# A helical minibinder against a bacterial luciferase-like protein

The starting design is a small helical protein that lays its first and third helices against the target, a bacterial luciferase-like domain-containing protein. Every structure here is a computed model, and designs are ranked by prediction, with no affinity ever measured.

Target sequence: MPLPERMKFGIFLGPFHRVGENPTLAIQRDLELIEWLDHLGFDEAWIGEHHSAGWEIIASPEVFIAAAAERTRNIKLGTGVVSLPYHHPLMVANRIVQLDHMTKGRVLFGVGPGALPGDAYMMGIPHETQRERMDESLTTIIRLFTETDPITYKTDWFELNEGLIHLRPYTKPYMPISVASVQSPAGVTLAGKHGTSVLTITVPRDPSSGPSDLMTLWDIAEESASKHGNKMNREDWRLALSRYI

Starting binder: SEFMRAFRRYADAEAARVFDGEDNKDEVDELLEEALEALDDDPDTKEEHKEFMRDVLRNGNEFAGSH

Backbone model:
């Protein structure tokens, strides 16, 4: 019998591994861990996107989720997160819609600007553009999910020419979208602007950091949502616990 | 499972603390220990997975930074 839910709680995998660990074995153990979480009845698992540093080994959370979905029955599987500036928004929209169908509505779409400077550097993405590019991409992706007419739209970093997704989402109106925010006003402001939820991941303790407060971040998100004609539901705020090495 | 029941109680109390500002730190700490005891006692969970969950619950868990 499932417990009543007030908040969605999940596990963020990263996944973190020691640099140099055999990646074949590490990925297999990550898949087995998700099977265990599903068996226990955990609500969600979140998988990150990383391309450098060596200890976070999943390059495509979408590919990993497709494999994990075939080994599980109930757990929701989320991108924690797709780094939107790294990708053309049509490709992201198509891939997440495909996962929505493949999982029959178990996919969660977590998005972010990209956390690792090394990833952005290798791809030639200037750090100062990442938040704006994320906003532009997310706007475009939501339009692709909701509009049925072709979209023509140009930015300084992508172009869409009569673009559409010809497979509509399985989940109506579309899969849940969460903006990742680790103690940052910018992330929750963006979540409010787009009417998404927020994904909050635990972080390593940092004694040099000043205090932060999830209640304050929630208030900022609600203010932004109200300004843009959206409503935030606290029950949809996603919390993910993580293991750091 | 007994672990998941215990974990849910911990999670609800922690959510009340970090989102609603409830002054319940002692209750959260007690519920965390109950969940860890239930995990340790779970005969159907292999040790590798127990170790992972212990690490999650003790070592990496900080939602709202320090006050």
């Amino acid at each position: 019998m499932p417990l009543p839910e007030r908040m969605k709680f999940g596990i963020f995998l990263g996944p973190f591994h020691r640099v140099g660990e055999n990646p074949t074995l590490a990925i297999q153990r990550d898949l087995e861990l998700i099977e265990w979480l599903d068996h226990l009845g955990f609500d969600e698992a979140w998988i990150g996107e990383h391309h450098s540093a060596g200890w976070e080994i999943i390059a495509s959370p979408e590919v990993f989720i497709a494999a994990a979905a075939e080994r599980t029955r109930n757990i929701k599987l989320g991108t924690g997160v797709v780094s939107l500036p790294y990708h053309h928004p049509l490709m992201v929209a198509n891939r997440i819609v495909q996962l929505d169908h493949m999982t029959k509505g178990r996919v969660l779409f977590g998005v972010g600007p990209g956390a690792l400077p090394g990833d952005a550097y290798m791809m030639g993405i200037p750090h100062e553009t990442q938040r704006e590019r994320m906003d532009e991409s997310l706007t475009t992706i939501i339009r692709l999910f909701t509009e049925t007419d072709p979209i023509t739209y140009k930015t300084d970093w992508f172009e869409l020419n009569e673009g559409l997704i010809h497979l509509r989402p399985y989940t109506k109106p579309y899969m849940p979208i969460s903006v990742a925010s680790v103690q940052s006003p910018a992330g929750v402001t963006l979540a409010g602007k787009h009417g998404t939820s927020v994904l909050t991941i635990t972080v390593p303790r940092d004694p040099s950091s000043g205090p932060s407060d999830l209640m304050t971040l929630w208030d900022i998100a609600e203010e932004s949502a109200s300004k843009h004609g959206n409503k935030m539901n606290r029950e949809d705020w996603r919390l993910a616990l993580s293991r750091y090495i | 499972s007994e672990f998941m029941r215990a974990f849910r109680r911990y999670a609800d109390a922690e959510a009340a603390r970090v989102f609603d500002g409830e002054d319940n730190k002692d209750e959260v700490d007690e519920l965390l220990e109950e969940a860890l005891e239930a995990l340790d006692d779970d005969p159907d969970t292999k040790e590798e997975h127990k170790e992972f969950m212990r690490d999650v619950l003790r070592n990496g868990n900080e939602f709202a930074g320090s006050h």

In helix 1, the binder's Phe3, Met4 and Phe7 gather around the target's Phe42, while Phe19 reaches the target's Met7, Leu214 and Trp237. Helix 3 runs from the target's Trp36, across strands bearing Ile11 and Leu241, to the target's Thr202 and Leu214.

Each round changes the binder and compares the result with the reference, the best design up to that point.

## Over the target's strands

What happens when Tyr10 goes to Trp in helix 1, with Gly60 to Ala and Gly65 to Ser in helix 3?

The design ranks better and becomes the reference, carrying all three changes forward. Tyr10 had no lasting partner, whereas the larger Trp reaches the target's Phe9 and Leu241. Ala60 sets a methyl group against that same leucine, and Ser65 makes no consistent contact. Covering more hydrophobic surface may help, as may replacing flexible glycines in a helix, but the pose also shifts and no change can be credited alone.

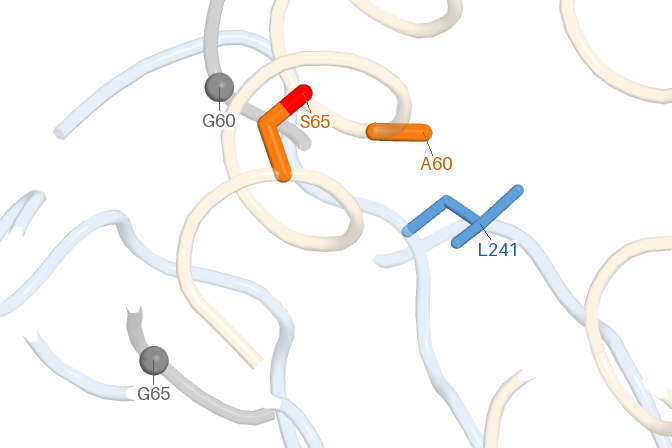
Gly65 to Ser and Gly60 to Ala near the target's Leu241, with the old binder laid onto the new pose, old side chains in gray, new ones in orange and target residues in blue. Each close-up shows one of several predicted models, with close polar atoms joined by dashes; the text goes by what most predictions agree on, which may be fewer bonds.

## Early helix 3 and the face of helix 1

How does the binder fare with His49 to Gln in helix 3 and Ser66 to Gly in the tail?

It ranks far worse. His49 rests against the target's Leu33 and Trp36, and Gln keeps only the tryptophan. Position 66 is free of the target either way, so suspicion falls on losing a flat ring from a hydrophobic patch.

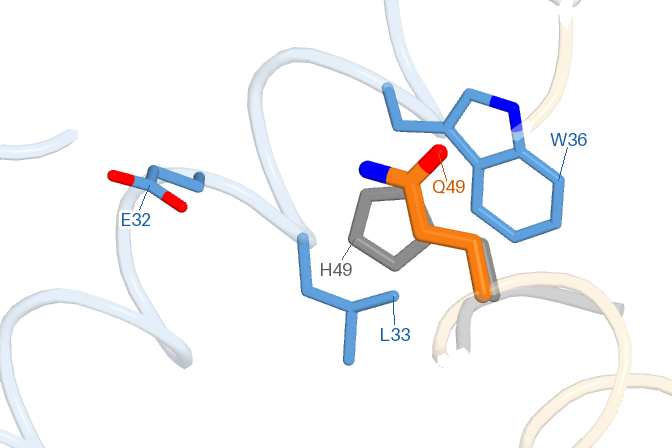
His49 to Gln beside the target's Glu32, Leu33 and Trp36.

What comes of Glu51 to Pro and Phe52 to Tyr, neighbors in helix 3?

This pair ranks far worse than the reference. Tyr52 meets the target's Ile11, Leu33 and Arg243 just as Phe did, and Glu51 had only grazed that arginine, so these contacts explain little. Proline may disturb the helix, or the new hydroxyl may be awkward among hydrophobic groups.

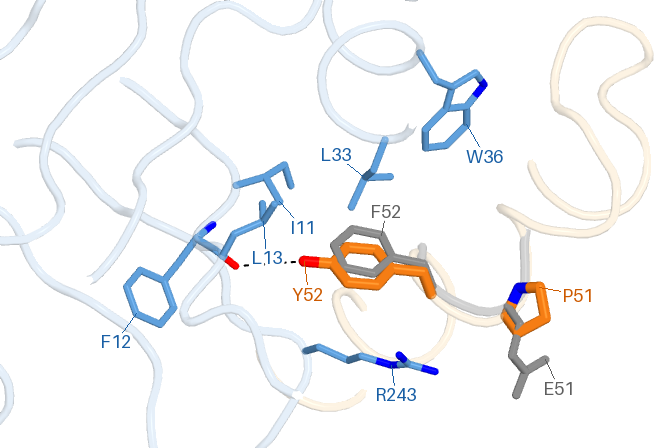
Phe52 to Tyr and Glu51 to Pro, with the target's Ile11, Leu33, Trp36 and Arg243.

Within helix 1, what follows from Met4 to Asp and Asp12 to Arg?

A far worse ranking follows. Met4 lay against the target's Leu40, Gly41 and Phe42, a largely nonpolar patch that the short, charged Asp hardly reaches. Arg12 trades a salt bridge with the target's Arg6 for hydrogen bonds to the backbone of the target's Pro4 and Glu5. Either loss could matter.

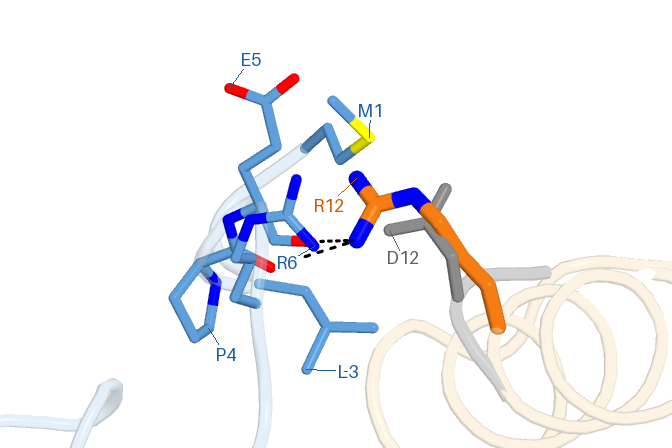
Asp12 to Arg beside the target's Pro4, Glu5 and Arg6.

What if Lys46 to Thr, in the loop before helix 3, accompanies His49 to Gln and Ser66 to Gly?

The combination ranks worse. Thr46 gives up the lysine's salt bridge to the target's Glu32. Gln49 now hydrogen bonds to the target's Trp36 but again misses Leu33, and Gly66 only skims the surface. The drop is smaller than without Thr46, so that salt bridge may not be crucial.

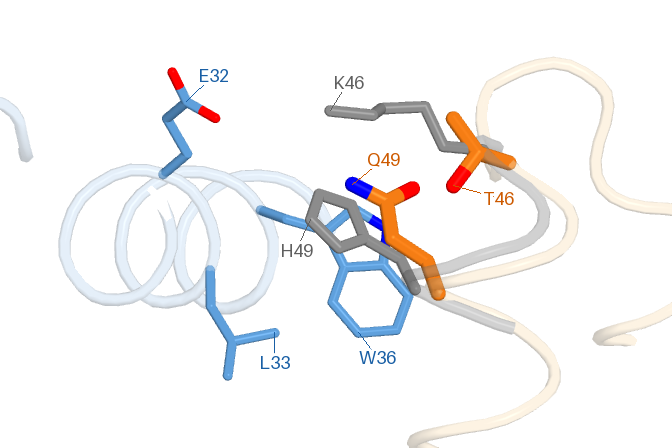
His49 to Gln and Lys46 to Thr near the target's Glu32, Leu33 and Trp36.

Where do Trp10 to Arg, Arg17 to Glu and Glu48 to Tyr leave the design?

They leave it ranking worse. Tyr48 leans on the target's Arg29, which Glu only brushed, and position 17 stays out of contact. Arg10, however, abandons the target's Phe9 and Leu241. Removing an aromatic ring from that hydrophobic surface is the likeliest cost.

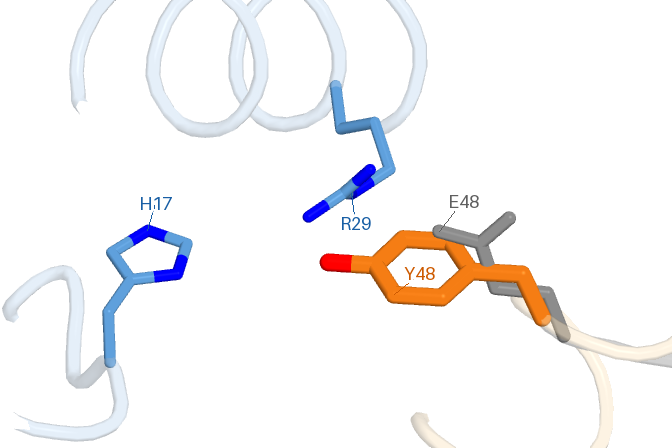
Glu48 to Tyr with the target's His17 and Arg29.

How about His49 to Gln together with Val56 to Ile, both in helix 3?

The result ranks far worse. Ile56 keeps valine's hold on the target's Leu241 and Arg243 and extends to Ile11 and Ser242, while Gln49 once more loses the target's Leu33. Gln49 has now appeared in three poorer designs, although crowding by Ile56 could also contribute.

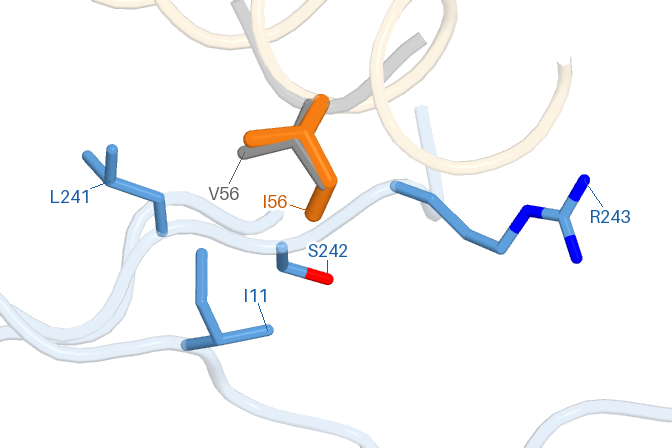
Val56 to Ile among the target's Ile11, Leu241, Ser242 and Arg243.

## Along helix 1 and toward the tail

What is the effect of Phe19 to Leu in helix 1 and Leu39 to Gln in helix 2?

The design ranks worse. Leu19 retains the target's Met7 and Trp237 and the backbone hydrogen bond to Arg234, but falls short of Leu214 and Met215. This hydrophobic site seems to suit the longer reach of a ring. Gln39 moves closer to the target's Trp36, though losing a leucine could also weaken the binder's own fold.

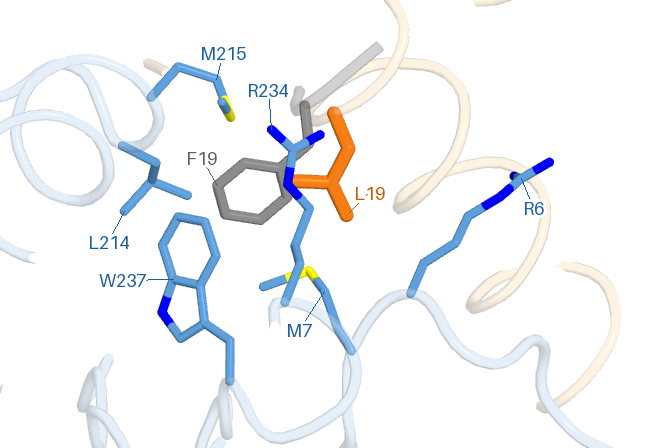
Phe19 to Leu, surrounded by the target's Met7, Leu214, Met215, Arg234 and Trp237.

How do Asp20 to Glu, Asn59 to Ile and Ser66 to Ile compare with the reference?

Together they rank worse. Glu20 keeps the charge but loses the salt bridges to the target's Arg6 and Arg234. Asn59 hydrogen bonded to the backbone of the target's Thr202 and Ser242, which the Ile side chain cannot do, and it lies against the target's Pro204, Arg243 and Tyr244 instead. Ile66 scarcely engages. Well-placed polar groups appear to be worth more here than added bulk.

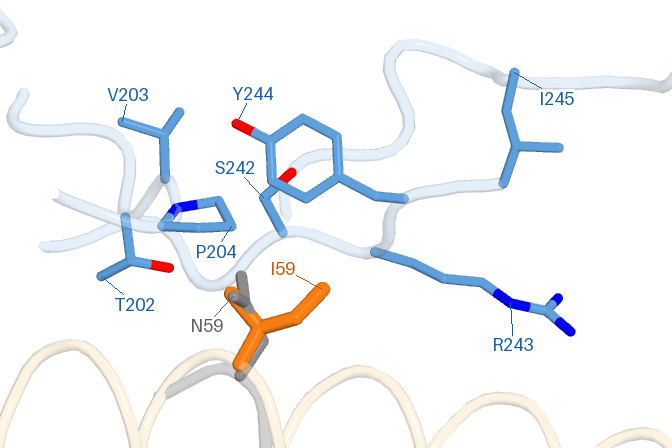
Asn59 to Ile near the target's Thr202, Pro204, Ser242, Arg243 and Tyr244.

What do Phe7 to Leu, Ala15 to Gln and Ala60 to Val bring?

They bring a worse ranking. Leu7 still touches the target's Phe9 and Phe42 but no longer spans to Leu241. Gln15 keeps the target's Met7 and loses Arg6, while Val60 finds nothing beyond the alanine's partner, the target's Leu241. The missing ring may leave a gap, and Val suits a helix less well than Ala.

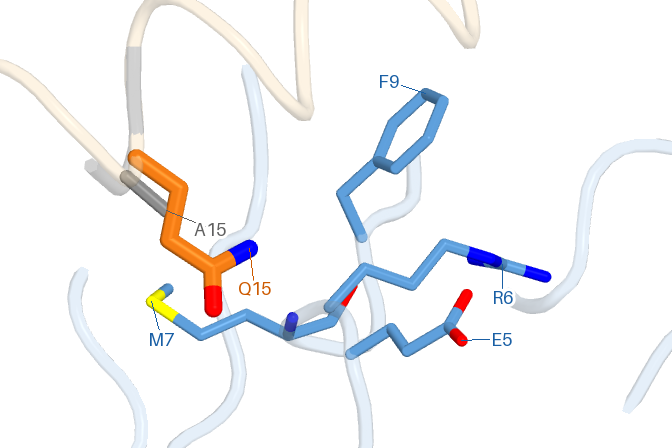
Ala15 to Gln beside the target's Arg6, Met7 and Phe9.

What happens with Asp12 to Ala, Ala15 to Ile and Asp55 to Met?

This set ranks worse. Ala12 loses the salt bridge to the target's Arg6, and Met55 stays against the target's Arg243 without pairing with its charge. Ile15 adds the target's Phe9 but drops Arg6. Taking acids away from these arginines plausibly costs more than the extra hydrophobic contact returns.

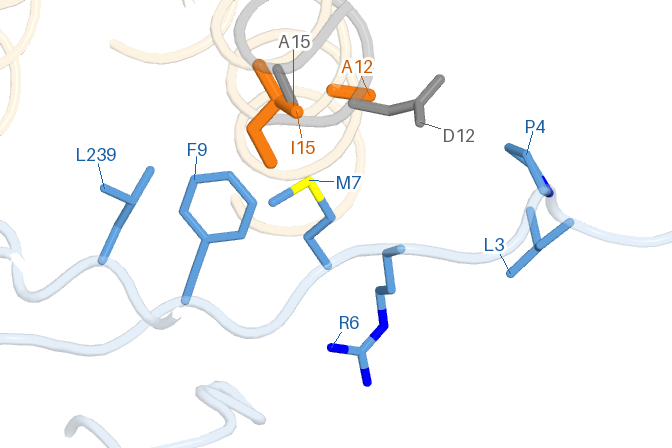
Ala15 to Ile and Asp12 to Ala near the target's Arg6, Met7 and Phe9.

## The stretch facing the target's Leu33 and Trp36

How does helix 3 take Glu48 to His and Glu51 to His?

The variant ranks worse. The glutamates only skirted the target's Arg29 and Arg243, and the histidines engage no further, so direct contacts offer little explanation. Negative charge near those arginines may help even at a distance.

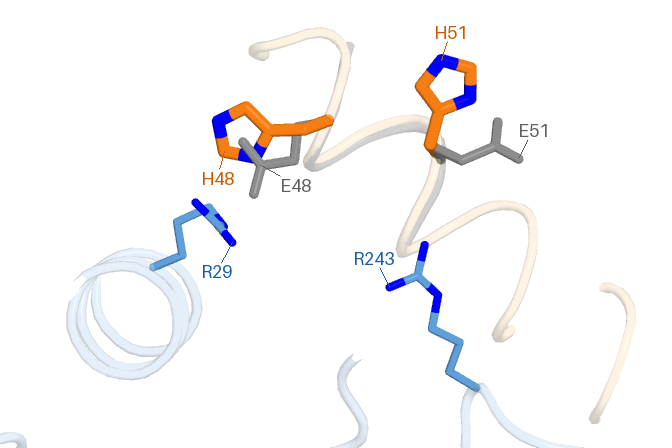
Glu48 to His and Glu51 to His with the target's Arg29 and Arg243.

And what of Glu48 to Arg, His49 to Phe and Val56 to Ile?

These rank worse. Arg48 forms a salt bridge with the target's Glu32, Phe49 keeps the target's Leu33 and Trp36, and Ile56 again reaches the target's Ile11. The local gains do not explain the outcome, though farther off Phe19 loses its backbone hydrogen bond to the target's Arg234. Keeping a ring at position 49 is evidently no guarantee.

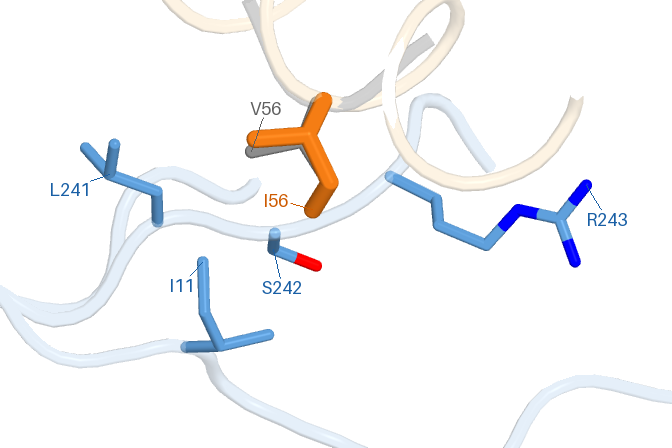
Val56 to Ile against the target's Ile11, Leu241, Ser242 and Arg243.

What results from His49 to Tyr, Phe63 to Asn and Ser66 to Val?

The design ranks far worse. Tyr49 preserves the histidine's contacts and adds a hydrogen bond to the target's Glu32. At the other end of helix 3, Asn63 lets go of the target's Thr202 and Leu214, and Val66 picks up only the leucine. Losing Phe63's broad hydrophobic face is the most plausible cause, though it is not tested alone.

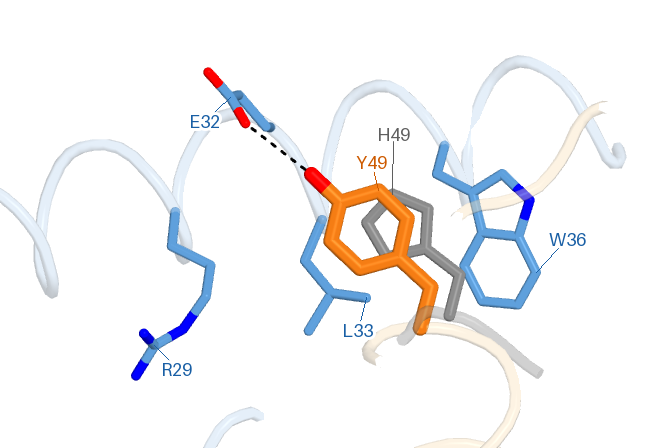
His49 to Tyr beside the target's Arg29, Glu32, Leu33 and Trp36.

What if His49 to Ala is paired with Phe52 to Ala?

That version ranks far worse. Ala49 no longer reaches the target's Leu33, and Ala52 falls short of the target's Ile11. Methyl groups probably leave much of the space under these two rings unfilled.

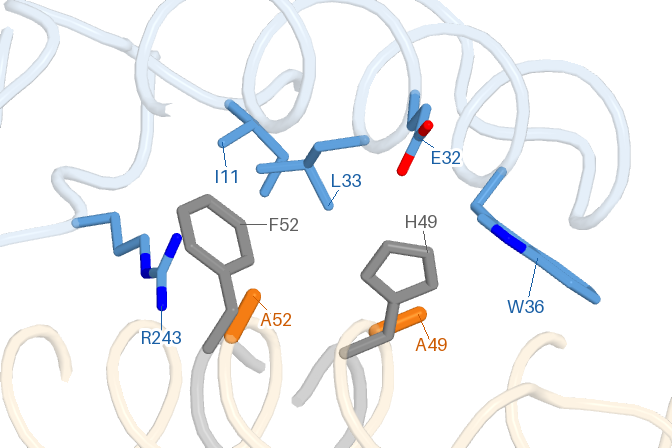
Phe52 to Ala and His49 to Ala over the target's Ile11, Leu33 and Trp36.

Where do Lys46 to Leu and Phe52 to Asp place the binder?

They place it far worse in the ranking. Asp52 gains a salt bridge to the target's Arg243 but loses Ile11 and Leu33, and Leu46 cannot pair with the target's Glu32. With Tyr, Ala and Asp all appearing in much poorer designs, position 52 seems to prefer a large, wholly nonpolar side chain.

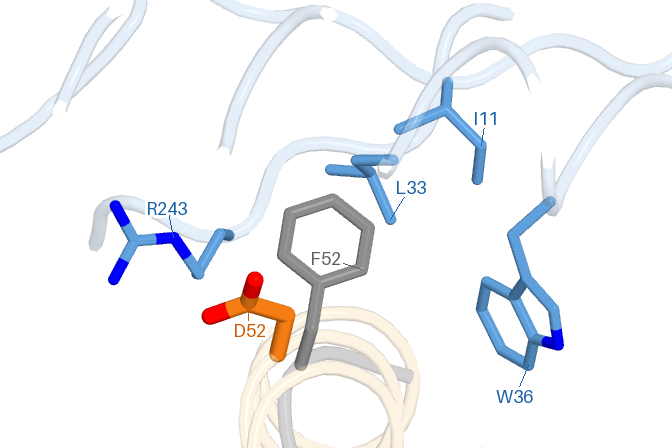
Phe52 to Asp with the target's Ile11, Leu33, Trp36 and Arg243.

## The edges of the interface and mid-helix 3

How does the binder respond to Glu14 to Ala in helix 1 and Ser66 to Gly in the tail?

It ranks better, and this design becomes the reference with both changes kept. Neither position holds the target before or after, so their contacts do not explain the gain. Alanine may steady helix 1. Since Gly66 is tolerated here, Gln49 looks more responsible for the earlier rounds that combined the two.

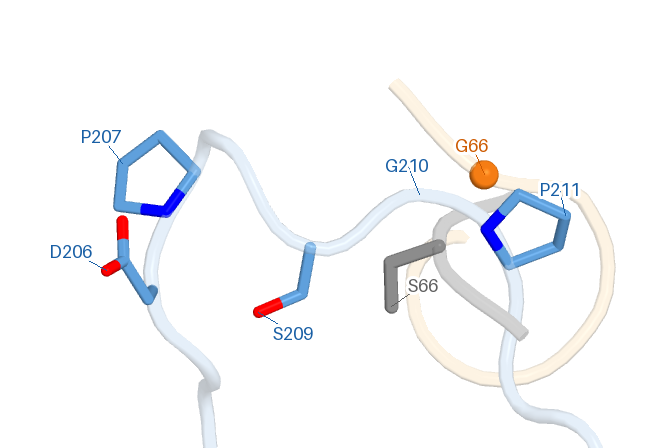
Ser66 to Gly near the target's loop from Asp206 to Pro211.

What comes of Glu51 to Trp, Val56 to Met and Asn59 to Phe, all in helix 3?

The design ranks far worse than the new reference. Trp51 finds no partner, and Met56 stretches beyond valine's contacts to the target's Ile11 and Phe16. Phe59 spreads over the target's Val203 and Pro204 but forfeits the backbone hydrogen bonds to Thr202 and Ser242, as Ile did. The bulk may also crowd the helix, since Phe52 slips off the target's Arg243.

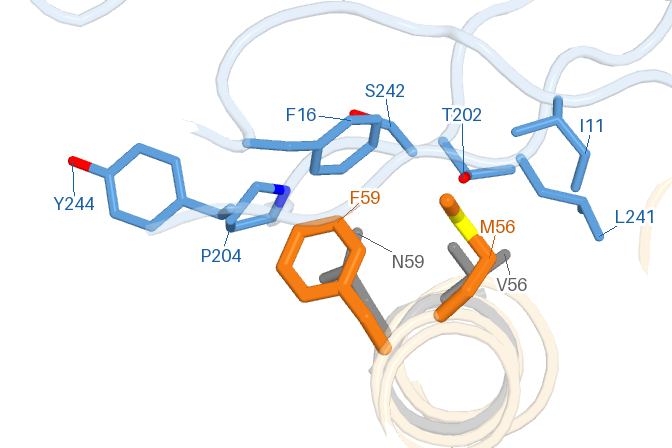
Val56 to Met and Asn59 to Phe among the target's Ile11, Phe16, Thr202, Pro204 and Ser242.

## What the target asks of a binder

The best design overall carries Tyr10 to Trp, Glu14 to Ala, Gly60 to Ala, Gly65 to Ser and Ser66 to Gly. It ranks far better than the start, and its interface is predicted with confidence.

Final binder: SEFMRAFRRWADAAAARVFDGEDNKDEVDELLEEALEALDDDPDTKEEHKEFMRDVLRNANEFASGH

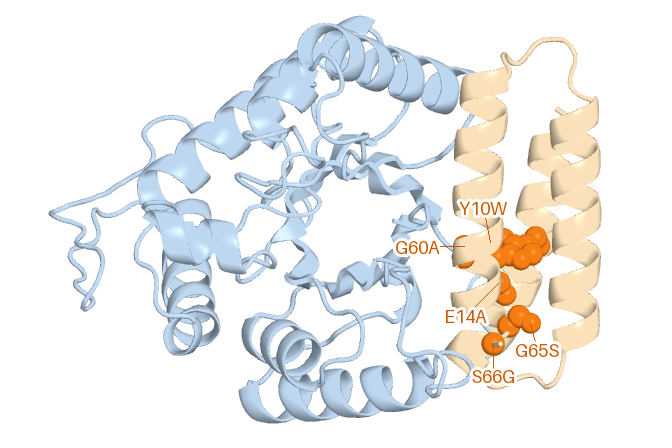
The whole final complex, with the target in pale blue, the binder in pale orange and side chains that differ from the start as orange spheres.

Because the changes came in groups, preferences at single positions remain inferences. The predictions favor hydrophobic cover along both helices. In helix 1, that means Met4 on the target's Leu40 and Phe42, Phe7 and Trp10 toward the target's Leu241, and Phe19 between the target's Met7 and Leu214. In helix 3, it means Phe52 on the target's Ile11 and Leu33, and Phe63 on the target's Thr202 and Leu214.

They also favor His49 beside the target's Trp36, compact side chains at binder positions 15, 56 and 60, and Asn59 for bonding to the target's backbone. Aspartates at binder positions 20 and 55 suit the target's Arg234 and Arg243.

The models argue against shrinking the aromatic anchors, putting charges on hydrophobic patches, placing proline in helix 3, and trading polar bonds for bulk. Touching more of the target does not by itself raise the predicted ranking.